Reshaping a minibinder for a YgiT-type zinc finger protein

Our target is a bacterial YgiT-type zinc finger domain-containing protein.

The target sequence: MMTQCYFCKGKVMRQKVKVDFRWGTKLKVIESVPAGVCQQCGEKYFDSAVYKAMEKLASSRAKPAARLTVDVMKFKMGGAQ

The starting binder: SPDEDVYAHIMYKAGDLTNQVRRNPLSPAARADFERKLRILQEKYGALDPKAVAPRDLREGLRALRELGRAIAAQ

Predicted structure:
Amino acid sequence: MMTQCYFCKGKVMRQKVKVDFRWGTKLKVIESVPAGVCQQCGEKYFDSAVYKAMEKLASSRAKPAARLTVDVMKFKMGGAQ
Amino acid sequence: SPDEDVYAHIMYKAGDLTNQVRRNPLSPAARADFERKLRILQEKYGALDPKAVAPRDLREGLRALRELGRAIAAQ
């Protein structure tokens, strides 16, 4: 685990985080991922084994714990007036 | 190992910057250029053995990601 931030030299502390993990053209949300988080700039660092586990999970056919639905809205001035 | 951890950071950060590129309002040309550069990095590093990656490749990957991150943020 990296203990000093590469970008800002801040202290890196162990935390559980939610990761927006990019897999190809898809985005997967992975919860409760053990990470190092820079206390100064917020950069996240992962052990190689943890990263490989995320990659395997994101590419797997495993059923997700949940699915998220988001509305796509087109902008218009003044709302619905 | 420390080198494997740096490799994992490079792979994670390439994905994170891809998220930023797709989320942020960019011109179509800028988006395509950043996505191409990020894909090249992901392919290069994804083809390497994390247990045998040269320190030179790790340093190059970190530098490239820092430069890309700054370029994306400057848009």
């Amino acid at each position: 685990m990296m203990t000093q931030c590469y970008f800002c030299k801040g202290k890196v502390m162990r935390q559980k985080v939610k990761v927006d993990f990019r897999w190809g053209t898809k985005l997967k949300v992975i919860e409760s991922v053990p990470a190092g988080v820079c206390q100064q700039c917020g950069e996240k660092y992962f052990d190689s084994a943890v990263y490989k586990a995320m990659e395997k999970l994101a590419s797997s056919r495993a059923k997700p714990a949940a699915r998220l639905t988001v509305d796509v809205m087109k902008f218009k001035m003044g709302g619905a007036q | 190992s420390p080198d494997e951890d740096v490799y994992a950071h490079i792979m994670y950060k390439a994905g994170d910057l891809t998220n930023q590129v797709r989320r942020n309002p960019l011109s179509p040309a800028a988006r395509a250029d950043f996505e191409r550069k990020l894909r090249i990095l992901q392919e290069k590093y994804g083809a390497l053995d994390p247990k045998a990656v040269a320190p030179r490749d790790l340093r190059e990957g970190l530098r490239a990601l820092r430069e890309l991150g700054r370029a994306i943020a400057a848009q």

Every structure here is computed, and every verdict on binding is a prediction drawn from a modelled interface, not a measurement.

We begin with G to Y at position 15, in the binder's first helix, and L to F at position 62, in its third. As a result, predicted affinity decreases. G15 only grazed the target's R22, and L62 rested against the target's Y6. The variant has no reliable pose. Either aromatic ring might crowd the interface, but we cannot tell which.

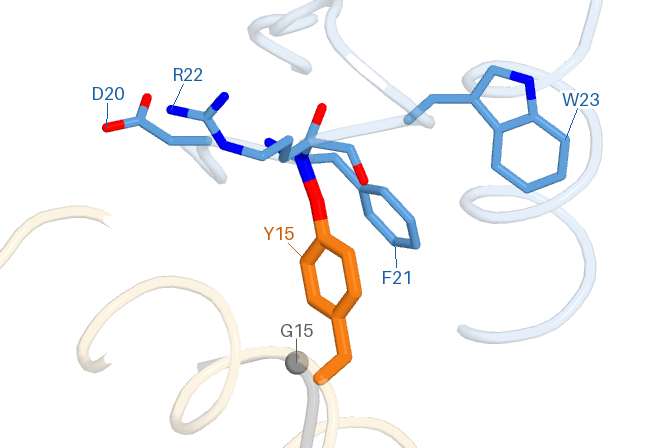
G to Y at position 15 near target D20, F21, R22 and W23, with the old side chain gray, the new one orange and the target blue. These views use one predicted model apiece and draw its polar contacts as dashes; the text follows the consensus of the predictions, so the two can differ.

Round two returns to the start with M to I at position 11, K to F at position 13 and L to M at position 62. This looks like a worse binder in the model. M11 touched the target's Y51, K13 formed a salt bridge with its E43, and L62 met its Y6. Phenylalanine cannot keep that bridge, but with no convincing pose, the cause stays open.

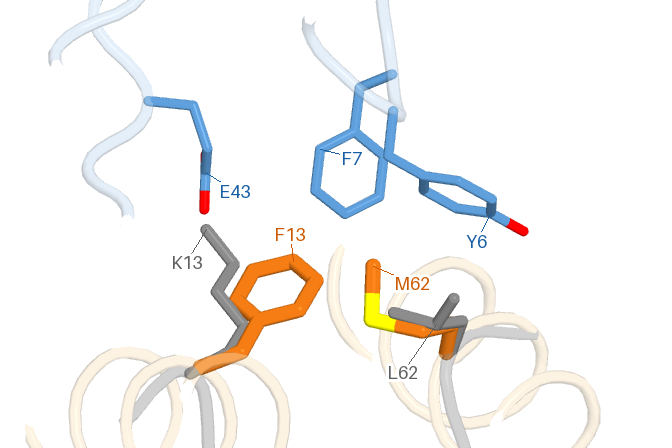
L to M at position 62 and K to F at position 13, overlaid on the earlier pose near target Y6, F7 and E43.

Now a note on T to S at position 18, N to Q at position 19 and R to M at position 66: together they leave predicted affinity about as is. Position 18 loses touch with the target's R22. Q19 still leans on R22, without the hydrogen bonds N19 made to it and to the target's D20 backbone. M66, like the arginine, lies against target F7. Those hydrogen bonds seem dispensable, and we keep the starting design.

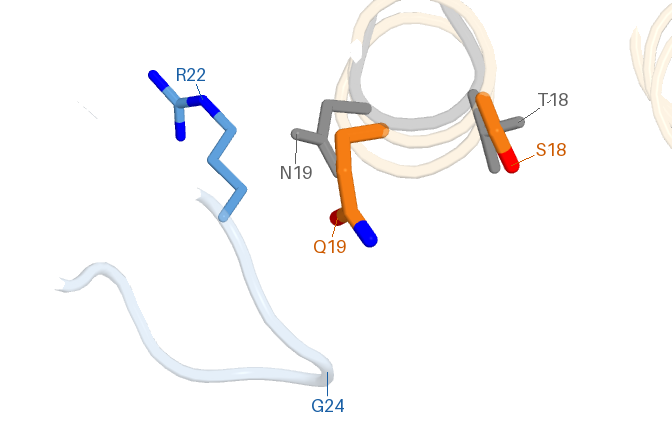
N to Q at position 19 and T to S at position 18 near target R22 and G24, with the old binder overlaid on the new pose.

The binder bearing D to E at position 5 and A to E at position 8 underperforms the starting design in the prediction. Early in the first helix, D5 hydrogen-bonded to the backbone of target S48, while A8 nestled against target S48 and Y51. No clear pose emerges. More negative charge near the target's D47 may be unwelcome.

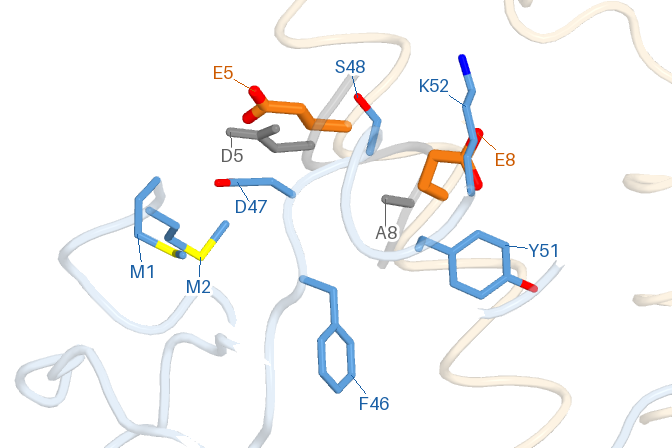
D to E at position 5 and A to E at position 8 near target D47, S48 and Y51.

Following K to A at position 13, N to D at position 19 and P to R at position 25, the target is expected to be bound less well. Alanine gives up the bridge to target E43, and aspartate puts an acid where N19 bonded to the backbone of target D20, itself acidic. P25, in a loop, had no lasting contact. The model cannot place this variant with confidence.

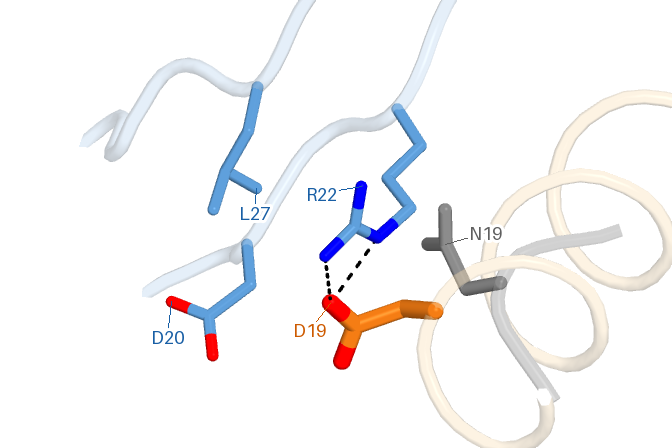
N to D at position 19 near target D20, R22 and L27.

Round six repeats K to A at position 13 and N to D at position 19, adding G to K at position 15. It shows reduced predicted binding, again without a reliable pose. The shared pair may be responsible, though the new lysine could also be repelled by the target's R22.

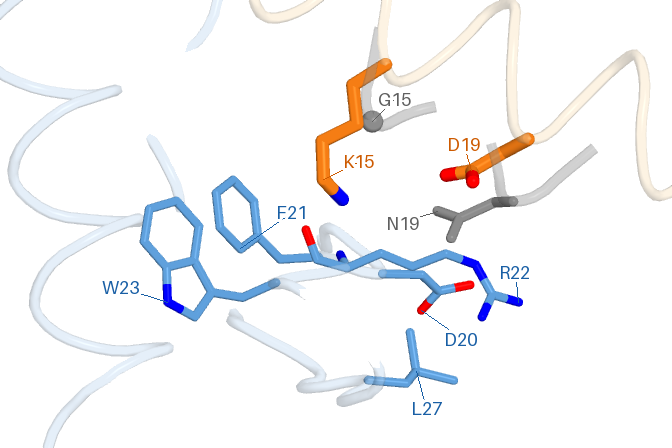
N to D at position 19 and G to K at position 15 near target D20, R22 and W23.

Next come A to I at position 8, Y to R at position 12 and T to V at position 18. As a result, predicted affinity rises sharply. I8 keeps the contacts with target S48 and Y51. R12 lies against target F46 and Y51, as the tyrosine did, and adds a hydrogen bond to the target's K44 backbone. V18 loses touch with target R22. The pose shifts, bringing new hydrogen bonds from binder E4 and D5 to target S48, while binder N19 loses its own. We cannot divide the credit, and all three mutations carry forward.

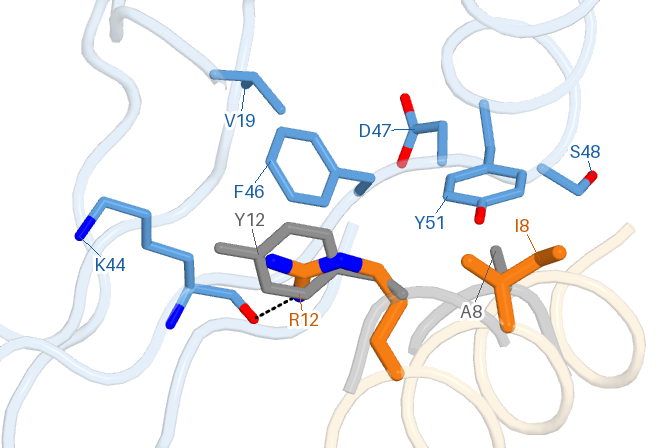
Y to R at position 12 and A to I at position 8 near target K44, F46, S48 and Y51.

The variant with R to W at position 12 alone looks, in the model, far worse than the best design so far. Tryptophan reaches target V19 and F21 as well as F46 and Y51, but drops the bond to the K44 backbone. The pose shifts, and binder D5 loses its hold on target D47 and S48. Extra hydrophobic contact here apparently comes at a cost elsewhere, so R12 stays.

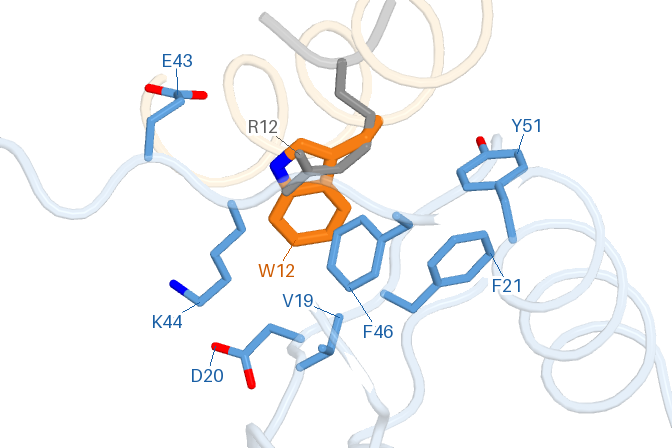
R to W at position 12 near target V19, F21, F46 and Y51.

Consider K to L at position 13: it greatly improves predicted affinity. The lysine touched target F7 and formed a salt bridge with E43. Leucine gives up the bridge but fits against target Y6, F7, E43 and Y45, and binder H9 gains hydrogen bonds to target Y6 and the F46 backbone. This aromatic patch seems to value a hydrophobic partner above an ion pair. We keep L13.

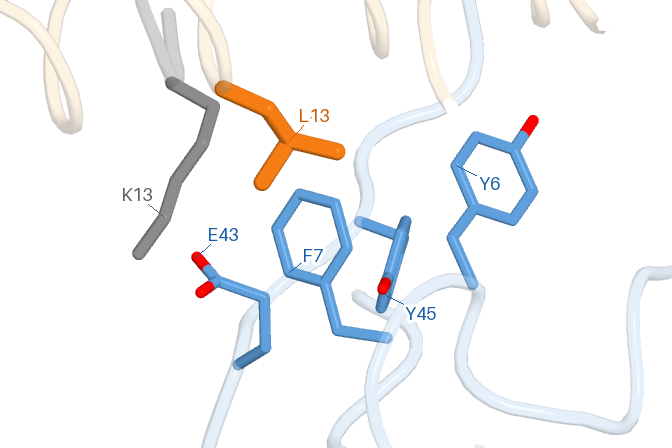
K to L at position 13 near target Y6, F7, E43 and Y45.

The binder bearing E to L at position 4, R to K at position 12 and I to A at position 40 is predicted to fall far short of the best design so far. E4 paired with target K52, R12 rested on target F46 and Y51, and I40, in the second helix, covered target Y6 and F7. No dependable pose remains, and the lost charge or the reduced packing could each matter.

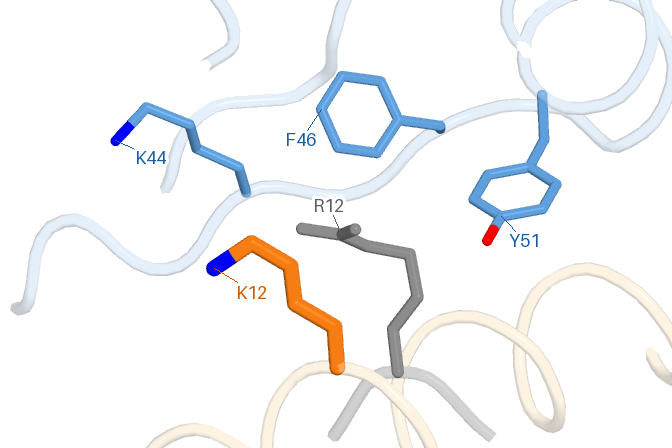
R to K at position 12 near target K44, F46 and Y51.

Following R to K at position 36, the target is expected to be bound much more weakly. From the second helix, R36 hydrogen-bonded to the backbone of target F7, and the variant has no clear pose. Lysine keeps the charge, so arginine's reach and bonding geometry are probably what count.

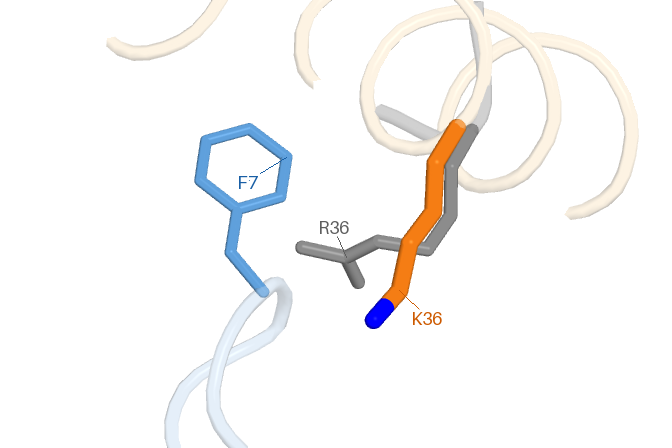
R to K at position 36, overlaid on the earlier pose near target F7.

The variant with I to A at position 8 and R to W at position 12 shows improved predicted binding. A8 still meets target S48 and Y51, and W12 again spreads over target V19, F21, F46 and Y51. This time binder D5 keeps its hold, M11 regains target Y51, and D57 in the third helix pairs with target K52. Why does tryptophan now fit? The smaller A8 may make room, but L13 is also new since round eight. Both mutations carry forward.

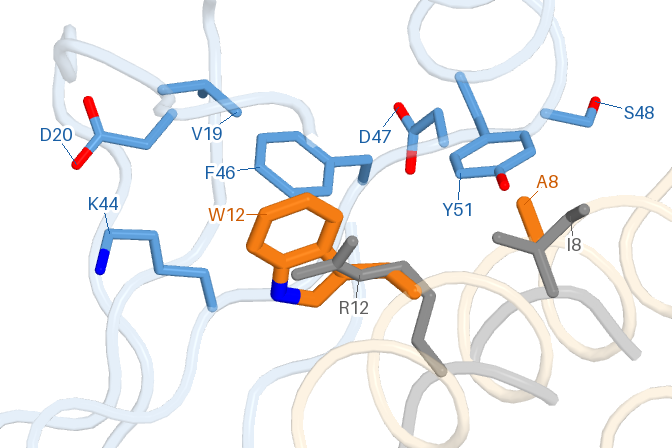
R to W at position 12 and I to A at position 8 near target V19, F46, S48 and Y51.

As a result of L to F at position 41, predicted affinity drops steeply. This second-helix leucine sat against the target's F7. With phenylalanine there is no convincing pose, perhaps because the rigid ring is too bulky for the space.

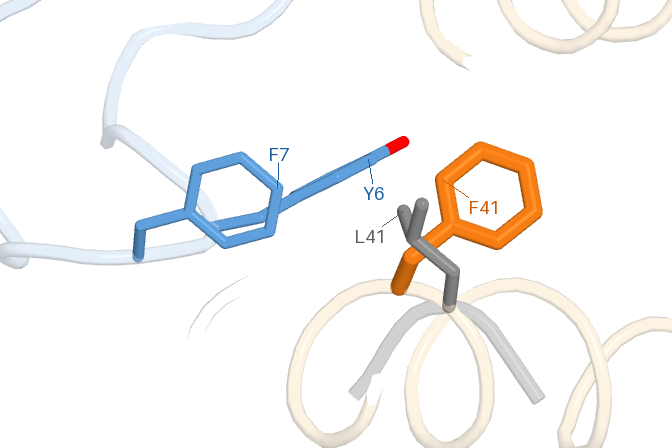
L to F at position 41, overlaid on the earlier pose near target Y6 and F7.

Restoring two starting residues, W to Y at position 12 and L to K at position 13, gives what looks like a far worse binder in the model. Y12 no longer reaches target F21. K13 regains the bridge to target E43 but leaves Y6, F7 and Y45, and the pose shifts. Again, hydrophobic coverage seems worth more than that bridge.

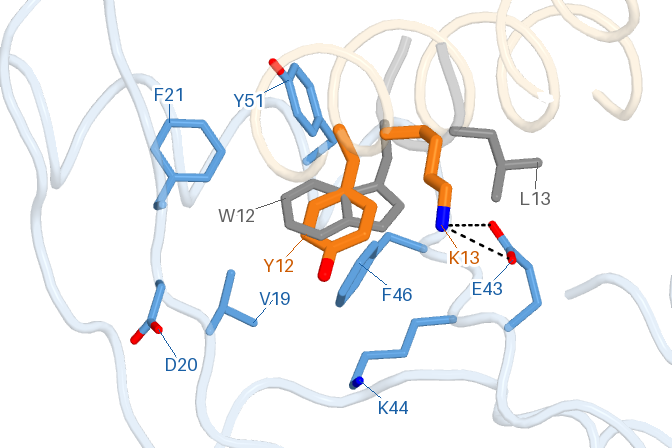
W to Y at position 12 and L to K at position 13 near target F21, E43, F46 and Y51.

Take L to E at position 13, L to F at position 17 and Q to F at position 20: together they greatly weaken predicted affinity. L17 only brushed target F7, and Q20 had no lasting contact. There is no reliable pose, but an acid placed among the target's aromatic rings and beside its E43 is a natural suspect.

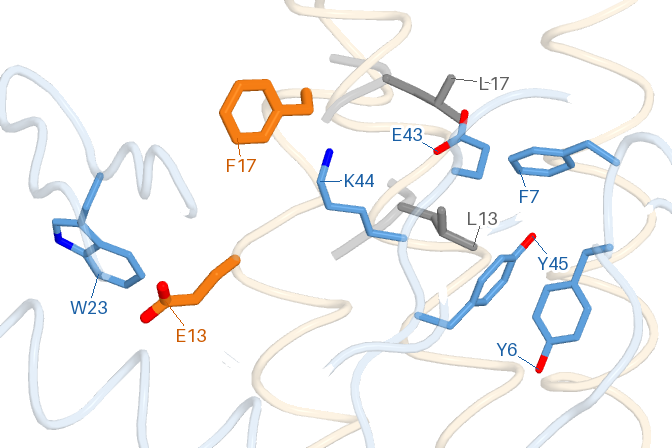
L to E at position 13 and L to F at position 17, overlaid on the earlier pose near target Y6, F7, E43 and Y45.

The binder bearing A to P at position 8, L to V at position 41 and K to A at position 44 does far worse in the prediction. These positions touched target S48 and Y51, F7, and Y6, respectively. Proline may distort the first helix, while the shorter side chains may uncover Y6 and F7. Lacking a trustworthy pose, we cannot separate them.

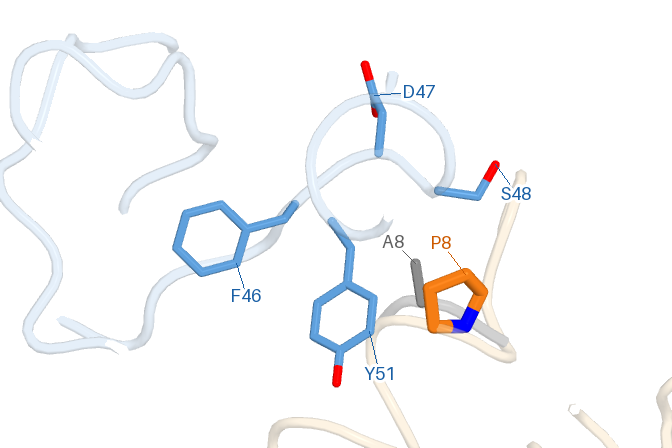
A to P at position 8 near target F46, S48 and Y51.

Following D to S at position 5, L to V at position 17 and N to G at position 19, the target is expected to be bound far less well. D5 hydrogen-bonded to both the side chain and backbone of target S48, whereas L17 and N19 only skimmed the target. No clear pose appears. Serine may not keep those bonds, and valine and glycine may also weaken the helix.

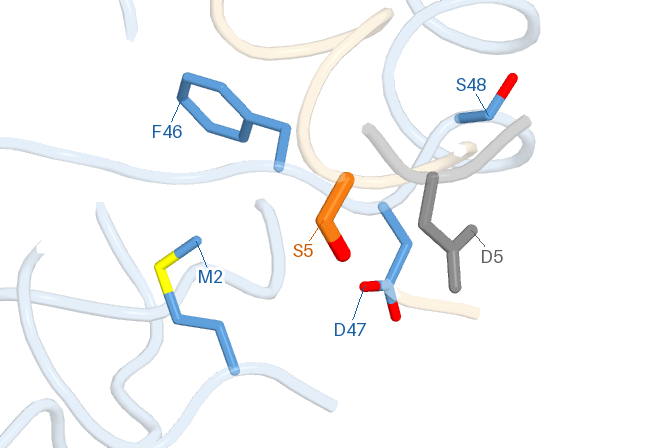
D to S at position 5 near target M2, D47 and S48.

The variant with N to S at position 19 and K to E at position 37 shows greatly reduced predicted binding, with no dependable pose. N19 hardly met target R22, while K37 lay against target F7. That points toward the charge reversal in the second helix, though it is not tested alone.

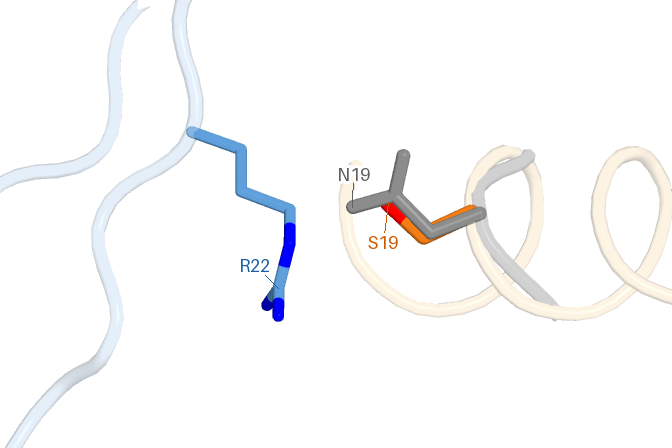
N to S at position 19, overlaid on the earlier pose near target R22.

As a result of L to F at position 13, predicted affinity falls sharply, and the model cannot settle on a pose. Leucine fitted among target Y6, F7, E43 and Y45. Phenylalanine is hydrophobic too, so size and shape presumably matter as well.

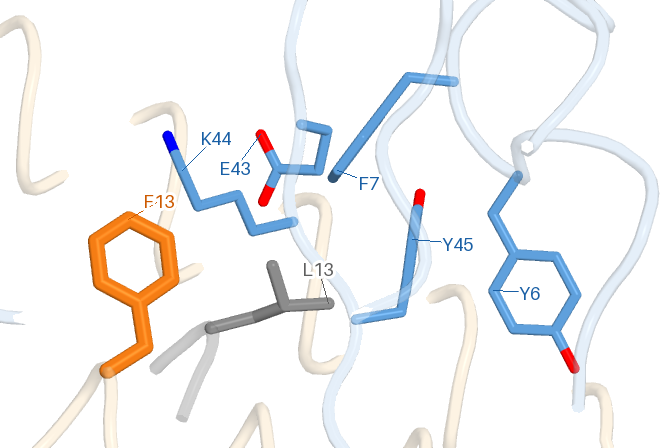
L to F at position 13 near target Y6, F7, E43 and Y45.

The best design overall is that of round twelve, which carries W12, L13 and V18 and is predicted to bind far better than the start, with a confidently modelled interface.

Its sequence: SPDEDVYAHIMWLAGDLVNQVRRNPLSPAARADFERKLRILQEKYGALDPKAVAPRDLREGLRALRELGRAIAAQ

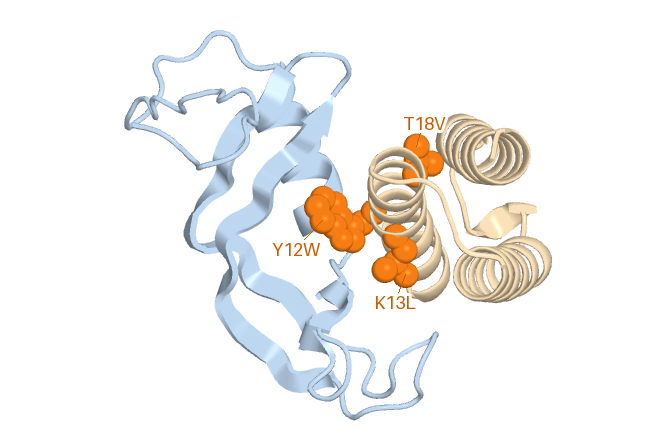
The final complex, with the target pale blue, the binder pale orange and the side chains that differ from the start as orange spheres.

So what does this target want? The predictions favor covering two aromatic patches. For target V19, F21, F46 and Y51, they favor tryptophan at binder position 12, in the company of a small A8 and L13, with M11 against Y51. For target Y6, F7 and Y45, they favor leucine at position 13, supported by H9 and by K37, I40, L41 and K44 on the second helix.

Around these patches, the favored design has arginine at position 36 bonding to the target's F7 backbone, D5 bonding to target S48, and E4 and D57 pairing with target K52. The predictions argue against phenylalanine at positions 13 and 41, lysine at 13 and 36, and, less firmly, acids at 8, 13 and 37 or proline at 8.